Designing a minibinder against a GFA family protein

The target is a GFA family protein from Enterobacteriaceae, and the sequence used here may cover just one domain of it.

Target sequence: MPMLECKGSCLCGKIKFNILFPALDVIACHGNACQKWSGGIALYIASADEPDFCGESKPAIFTYSHTERRAFCPACGGSLYYHIVDKKRFLISYPSLLLSKNQASQLLLAAEVYIENKPPFCGLTGQYTRLTGQDFLETKLMSTWEKPDNT

The site includes the target stretch from Q127 to L141, which runs from a loop through a strand and a helix into another loop. It also takes in target strand residues D25, I27, A46, R89 and A111, along with loop residues such as P22 and L108.

Starting binder, 64 residues: VSLSDEENAKLIDRLVREALKMYREGKGSEEFRKLLEEWKNSDSPAARYAYRAVRAILFANGQR

In silico complex, binder last:
């Protein structure tokens, strides 16, 4: 599967990076920790590789748990990625990507997860899978992808 | 993808859930791999979307 190299940055431009994806499949996360961190729906594209930070500044890291880390720009607060350490995955904040026209045409909203936490006034258009947190847990795949929001 | 109504969305959802159940139940070897390969190149837009959805979910969770 050919890898796609994309560029990205934070809002203020002090953090810049390159990242490799096997595909531009977006997962929307309505988990409570995701929403608190992003200020809205968290839109992620997964990579197995840590972003290659090549700008003047490095991201700051918030360690939420021993397996969950979130990267952001300390100057502007822009969210960059959610690192699931034990899964060896970097969930790149889709809005931080600077996609070419050709790359943008390859985007797909593949799934929404933690749909039970979606605000009633939110809706994403299109035809795709909507999963609860329990649906994820039943796959043996998502035991730690979202922090429980008070548990 | 050009799915015409809510029925196609329900089909995609059912296909994805069935594939994830097959994977969870330990049939993630030959049968699962063949299913995904069939969906990847299917004439059915719903199957092609289900393939991408399953791939995205598994990859985000640390699977290949």

Binder helix 1 lies along the target's Q127 to L141 stretch, while helix 3 covers the rest of the site. All structures and binding effects described here are computed predictions rather than measurements. Each mutant is made from, and compared with, the best design so far, called the reference. Mutations are always in the binder.

1. What do D5→E and F59→L do? The mutant scores about level with the reference, which is retained. In helix 3, F59 rests against target P22, A46, S47, A48 and R89, and its backbone hydrogen-bonds to R89. Leucine keeps only the R89 packing, and the contacts do not explain why this is tolerated. Either acid at position 5 just grazes target Q127.

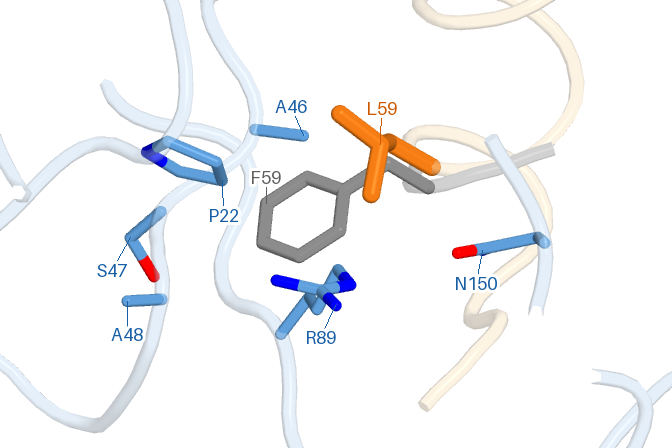
F59→L is shown with the old side chain gray, the new one orange, and target residues including P22, A46 and R89 blue. Throughout, dashed lines are the polar contacts of just the one model drawn; the text counts only contacts that most of the models share.

2. How does I57→Y fare with A60→E? It scores far below the reference. In helix 3, I57 sits against hydrophobic target A111, L131 and F136, while A60 lightly touches target I27, A46, R89 and L91. The mutant cannot be placed reliably. Extra bulk or a buried charge may be responsible.

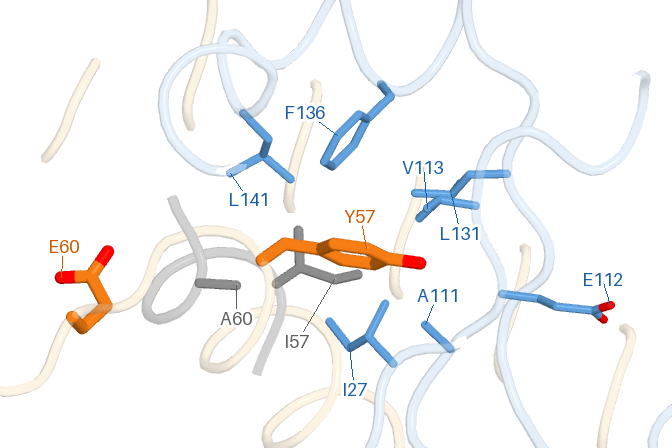
I57→Y and A60→E are shown with target I27, A111, L131 and F136.

3. What follows from R52→F and A53→S? Predicted stability hardly changes, and neither is kept. Phenylalanine still contacts target L108 but gives up arginine's salt bridge to target D25 and hydrogen bond to the Q106 backbone. New hydrogen bonds, from S53 to the target A110 backbone and from binder D13 to target T129, may compensate.

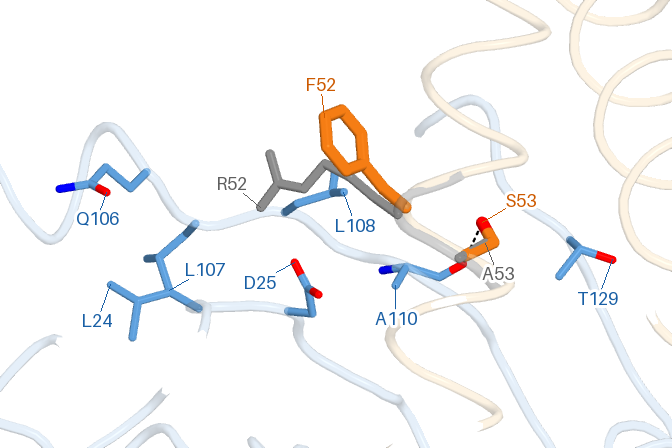
R52→F and A53→S appear with target D25, Q106, L108 and A110.

4. Where does R17→H with A60→Q rank? It scores below the reference. In helix 1, histidine keeps the hydrogen bond to the target R130 backbone and meets L131, but loses the salt bridge to target D135. Q60 presses against target I27, L91 and F136. The lost charge pair, or a polar amide in hydrophobic surroundings, could be the cost.

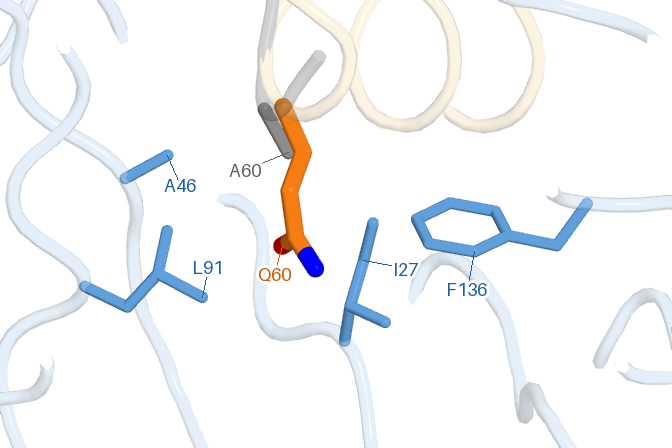
A60→Q is shown with target I27, A46, L91 and F136.

5. What happens with A9→M and R64→I? The pair is predicted to stabilize the complex, and this mutant becomes the reference. In helix 1, alanine meets only target Q127, whereas the longer methionine also reaches Y128 and R130. Binder E6 gains a salt bridge to target R130. At the tail, R64 has no lasting contact, while I64 takes over binder Q63's backbone hydrogen bond to target R89. Broader packing plausibly helps, though neither mutation is tested alone.

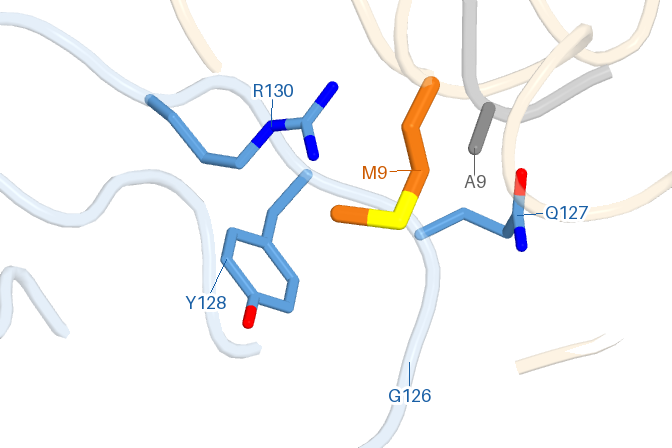
A9→M appears with target G126, Q127, Y128 and R130.

6. How do L20→A and Y23→L affect the complex? They are predicted to destabilize it. Alanine still meets target T139 and adds L141, while position 23 stays at the fringe. Further along helix 1, binder E6, D13 and R17 each lose a polar interaction with target R130, suggesting that the smaller side chains let the helix shift.

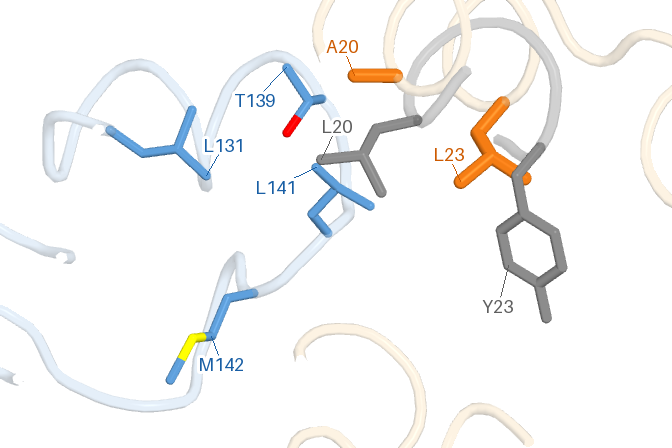
L20→A and Y23→L are shown with target L131, T139 and L141.

7. What about K10→Q with I12→L? This mutant scores below the reference. Position 10 only brushes target R130 in either form. Leucine at 12 keeps target Q127 but trades T129 for Y128, and binder R55 loses its salt bridge to target D25. Isoleucine's branching may fit the strand better, although removing lysine's charge could also matter.

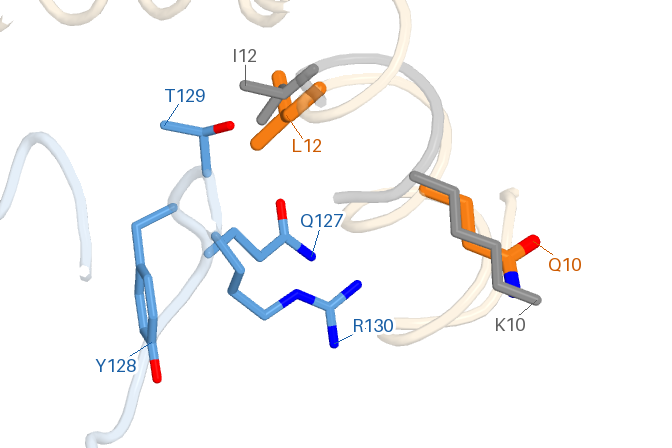
I12→L and K10→Q appear with target Q127, Y128, T129 and R130.

8. What do M9→F and N61→Q bring? Together they are predicted to destabilize the complex. Phenylalanine retains target Y128 and R130 but loses Q127, and binder E6 and D13 each lose an interaction with target R130. In helix 3, position 61 leaves target L141 and M142 to lie against F136 and hydrogen-bond to its backbone. A rigid ring may follow this surface less well than flexible methionine.

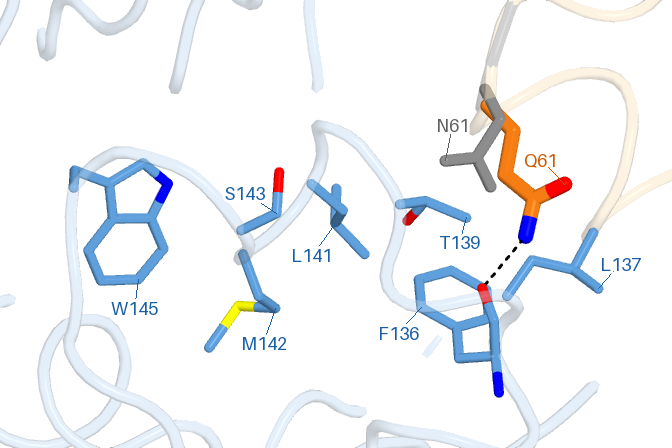
N61→Q is shown with target F136, L141 and M142.

9. How does R24→L with F59→Y compare? It scores about the same, so the reference stays. Leucine gives up arginine's hydrogen bond to the target E138 backbone and its contact with T139. Tyrosine preserves most of the ring's packing and hydrogen-bonds to the target A48 backbone. The changes may offset each other, or both may matter little.

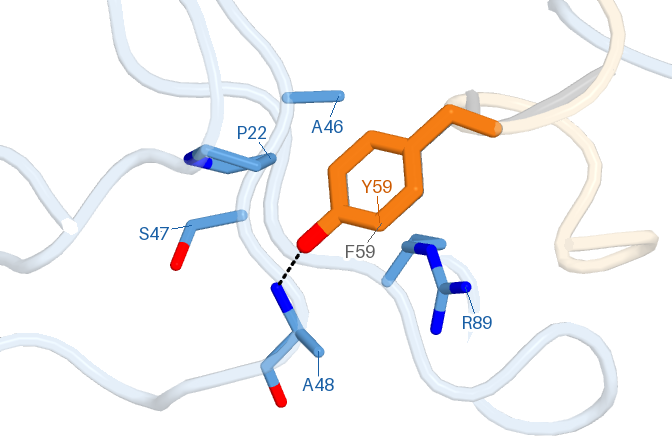
F59→Y appears with target P22, A46, S47, A48 and R89.

10. What comes of R17→K and Y49→L? The mutant scores above the reference, and both mutations are carried forward. Lysine loses the hydrogen bond to the target R130 backbone but keeps the L131 contact and, unlike histidine earlier, the D135 salt bridge. In helix 3, leucine covers target L108 and Q127 just as tyrosine does. Binder D5 gains a hydrogen bond to target Q127, but the contacts do not clearly explain the improvement.

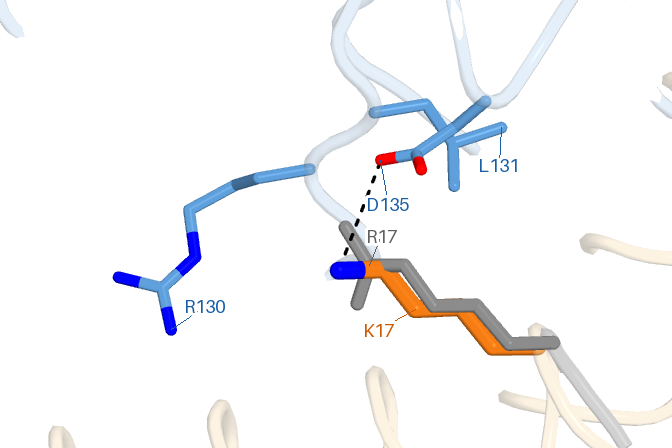
R17→K is shown with target R130, L131 and D135.

11. What is the effect of I57→M and G62→H? They are predicted to destabilize the complex. Position 57 moves from target A111 to L131, and binder A56 loses contact with target I27. In the loop after helix 3, histidine settles against target K87 and R89, which glycine only skims. That added contact may not repay the loss of isoleucine's shape or glycine's backbone freedom.

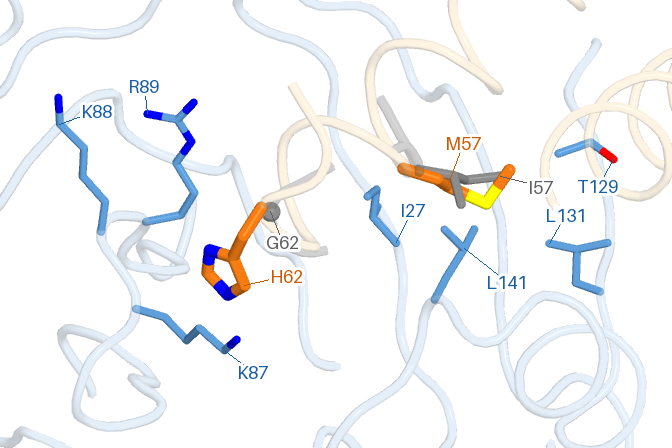
I57→M and G62→H appear with target I27, K87, R89 and L131.

12. Where do V16→A and Y23→N leave the design? It scores below the reference. Alanine still touches target T129, and position 23 remains marginal. Elsewhere, binder I12 shifts from target T129 to Y128, and binder E6 loses its salt bridge to target R130. Valine's bulk may help seat helix 1, or Y23 may support the binder's own fold.

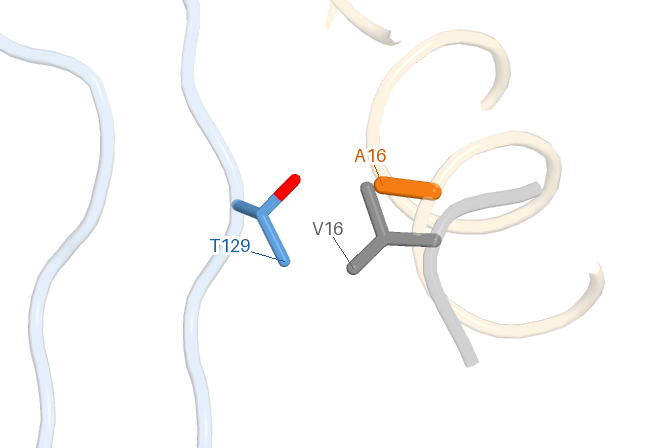
V16→A is shown with target T129.

13. How does M9→G fare with L49→S? The combination is predicted to destabilize the complex. Glycine gives up nearly all of methionine's packing against target Q127, Y128 and R130, while serine loses target L108 and scarcely reaches Q127. Binder E6 and D13 both lose their salt bridges to target R130. Reduced nonpolar contact is a likely cause, and glycine may also loosen the helix.

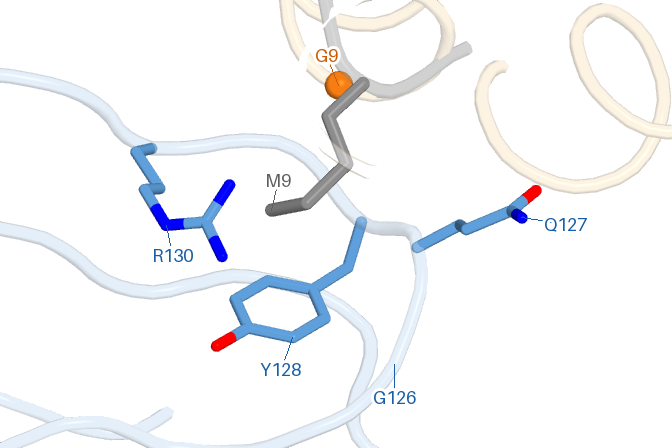
M9→G appears with target G126, Q127, Y128 and R130.

14. What happens with L20→P and L49→A? The mutant scores far below the reference. Beforehand, L20 rests on target T139 and L49 on target L108 and Q127. Afterward, the modelled arrangement is too uncertain to read contacts from. Proline lacks the backbone NH that helical hydrogen bonding uses and probably disrupts helix 1, while alanine offers less packing surface.

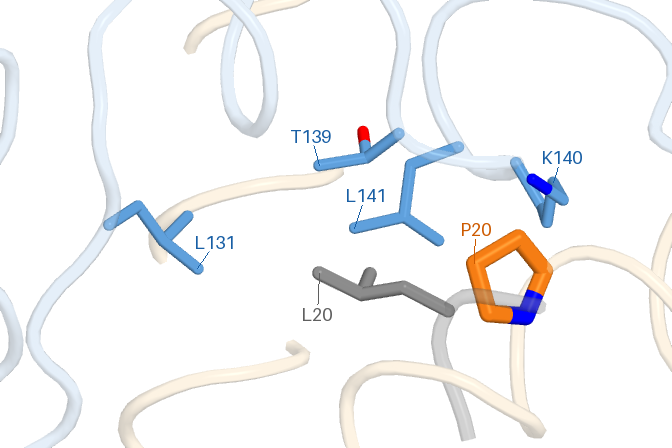
L20→P is shown with target L131, T139, K140 and L141.

15. What follows from M9→D and N61→T? This pair is predicted to destabilize the complex. Aspartate replaces methionine's packing with a salt bridge to target R130, while binder E6 and D13 lose theirs to the same arginine. Threonine keeps asparagine's contact with target L141. The new acid may simply compete for a partner that is already engaged.

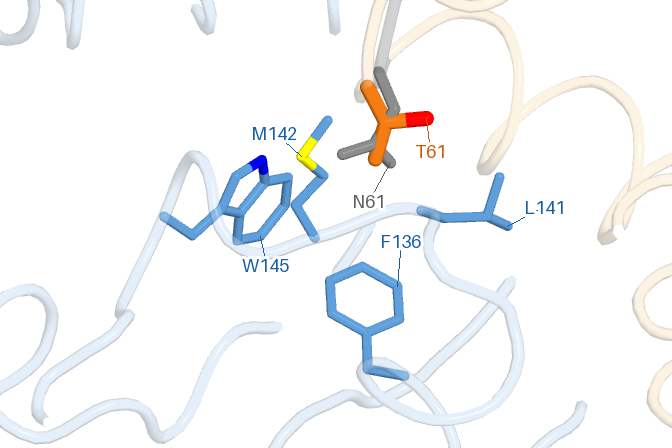
N61→T appears with target F136, L141, M142 and W145.

16. How does D13→R with F59→R compare? It scores below the reference. D13 hydrogen-bonds to target T129 and the R130 backbone, and pairs with R130's charge. Arginine keeps the backbone bond but pairs with target D135 instead. R59 loses the ring's contacts with target A46, S47 and A48 and brings a positive charge close to target R89. Repulsion is a plausible cost, since uncharged leucine sheds those contacts with little effect, but D13→R may contribute too.

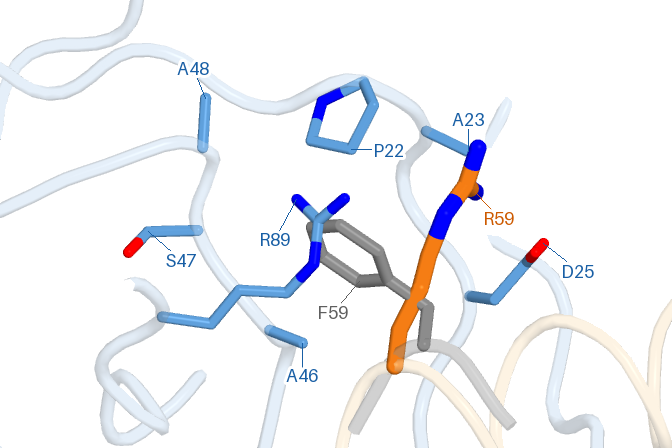
F59→R is shown with target P22, A46, S47, A48 and R89.

The best design overall is mutant 10, which carries A9→M, R17→K, Y49→L and R64→I. It scores far above the starting binder, and its interface is predicted with confidence.

Final sequence: VSLSDEENMKLIDRLVKEALKMYREGKGSEEFRKLLEEWKNSDSPAARLAYRAVRAILFANGQI

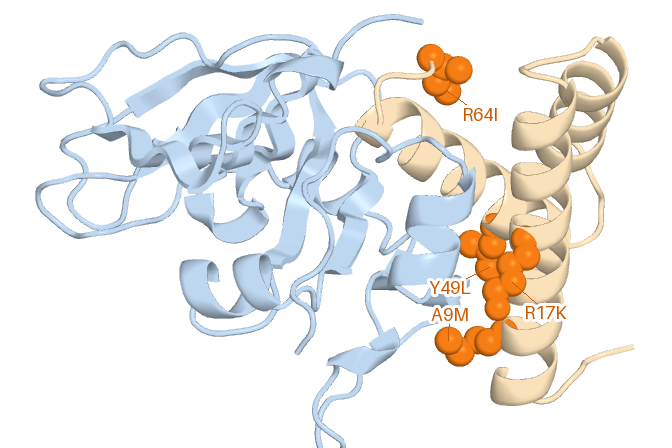
The whole final complex shows the target in pale blue, the binder in pale orange, and side chains that differ from the start as orange spheres.

Because the mutations come in pairs, preferences at single positions are inferences. On binder helix 1, the predictions favor nonpolar side chains along target Q127 to R130: flexible methionine at 9, with branched I12 and V16. They also favor matched charges, with binder E6 and D13 facing target R130 and lysine at 17 facing target D135, followed by leucine at 20 against target T139.

On helix 3, the predictions favor leucine at 49 against target L108, isoleucine at 57 against target A111, and a small alanine at 60. Position 59 accepts phenylalanine, tyrosine or leucine beside target R89, which the backbone of binder I64 also engages. They disfavor shrinking the packing residues to very small ones, putting proline in helix 1, placing larger polar side chains at 60, and bringing positive charge toward target R89 or R130.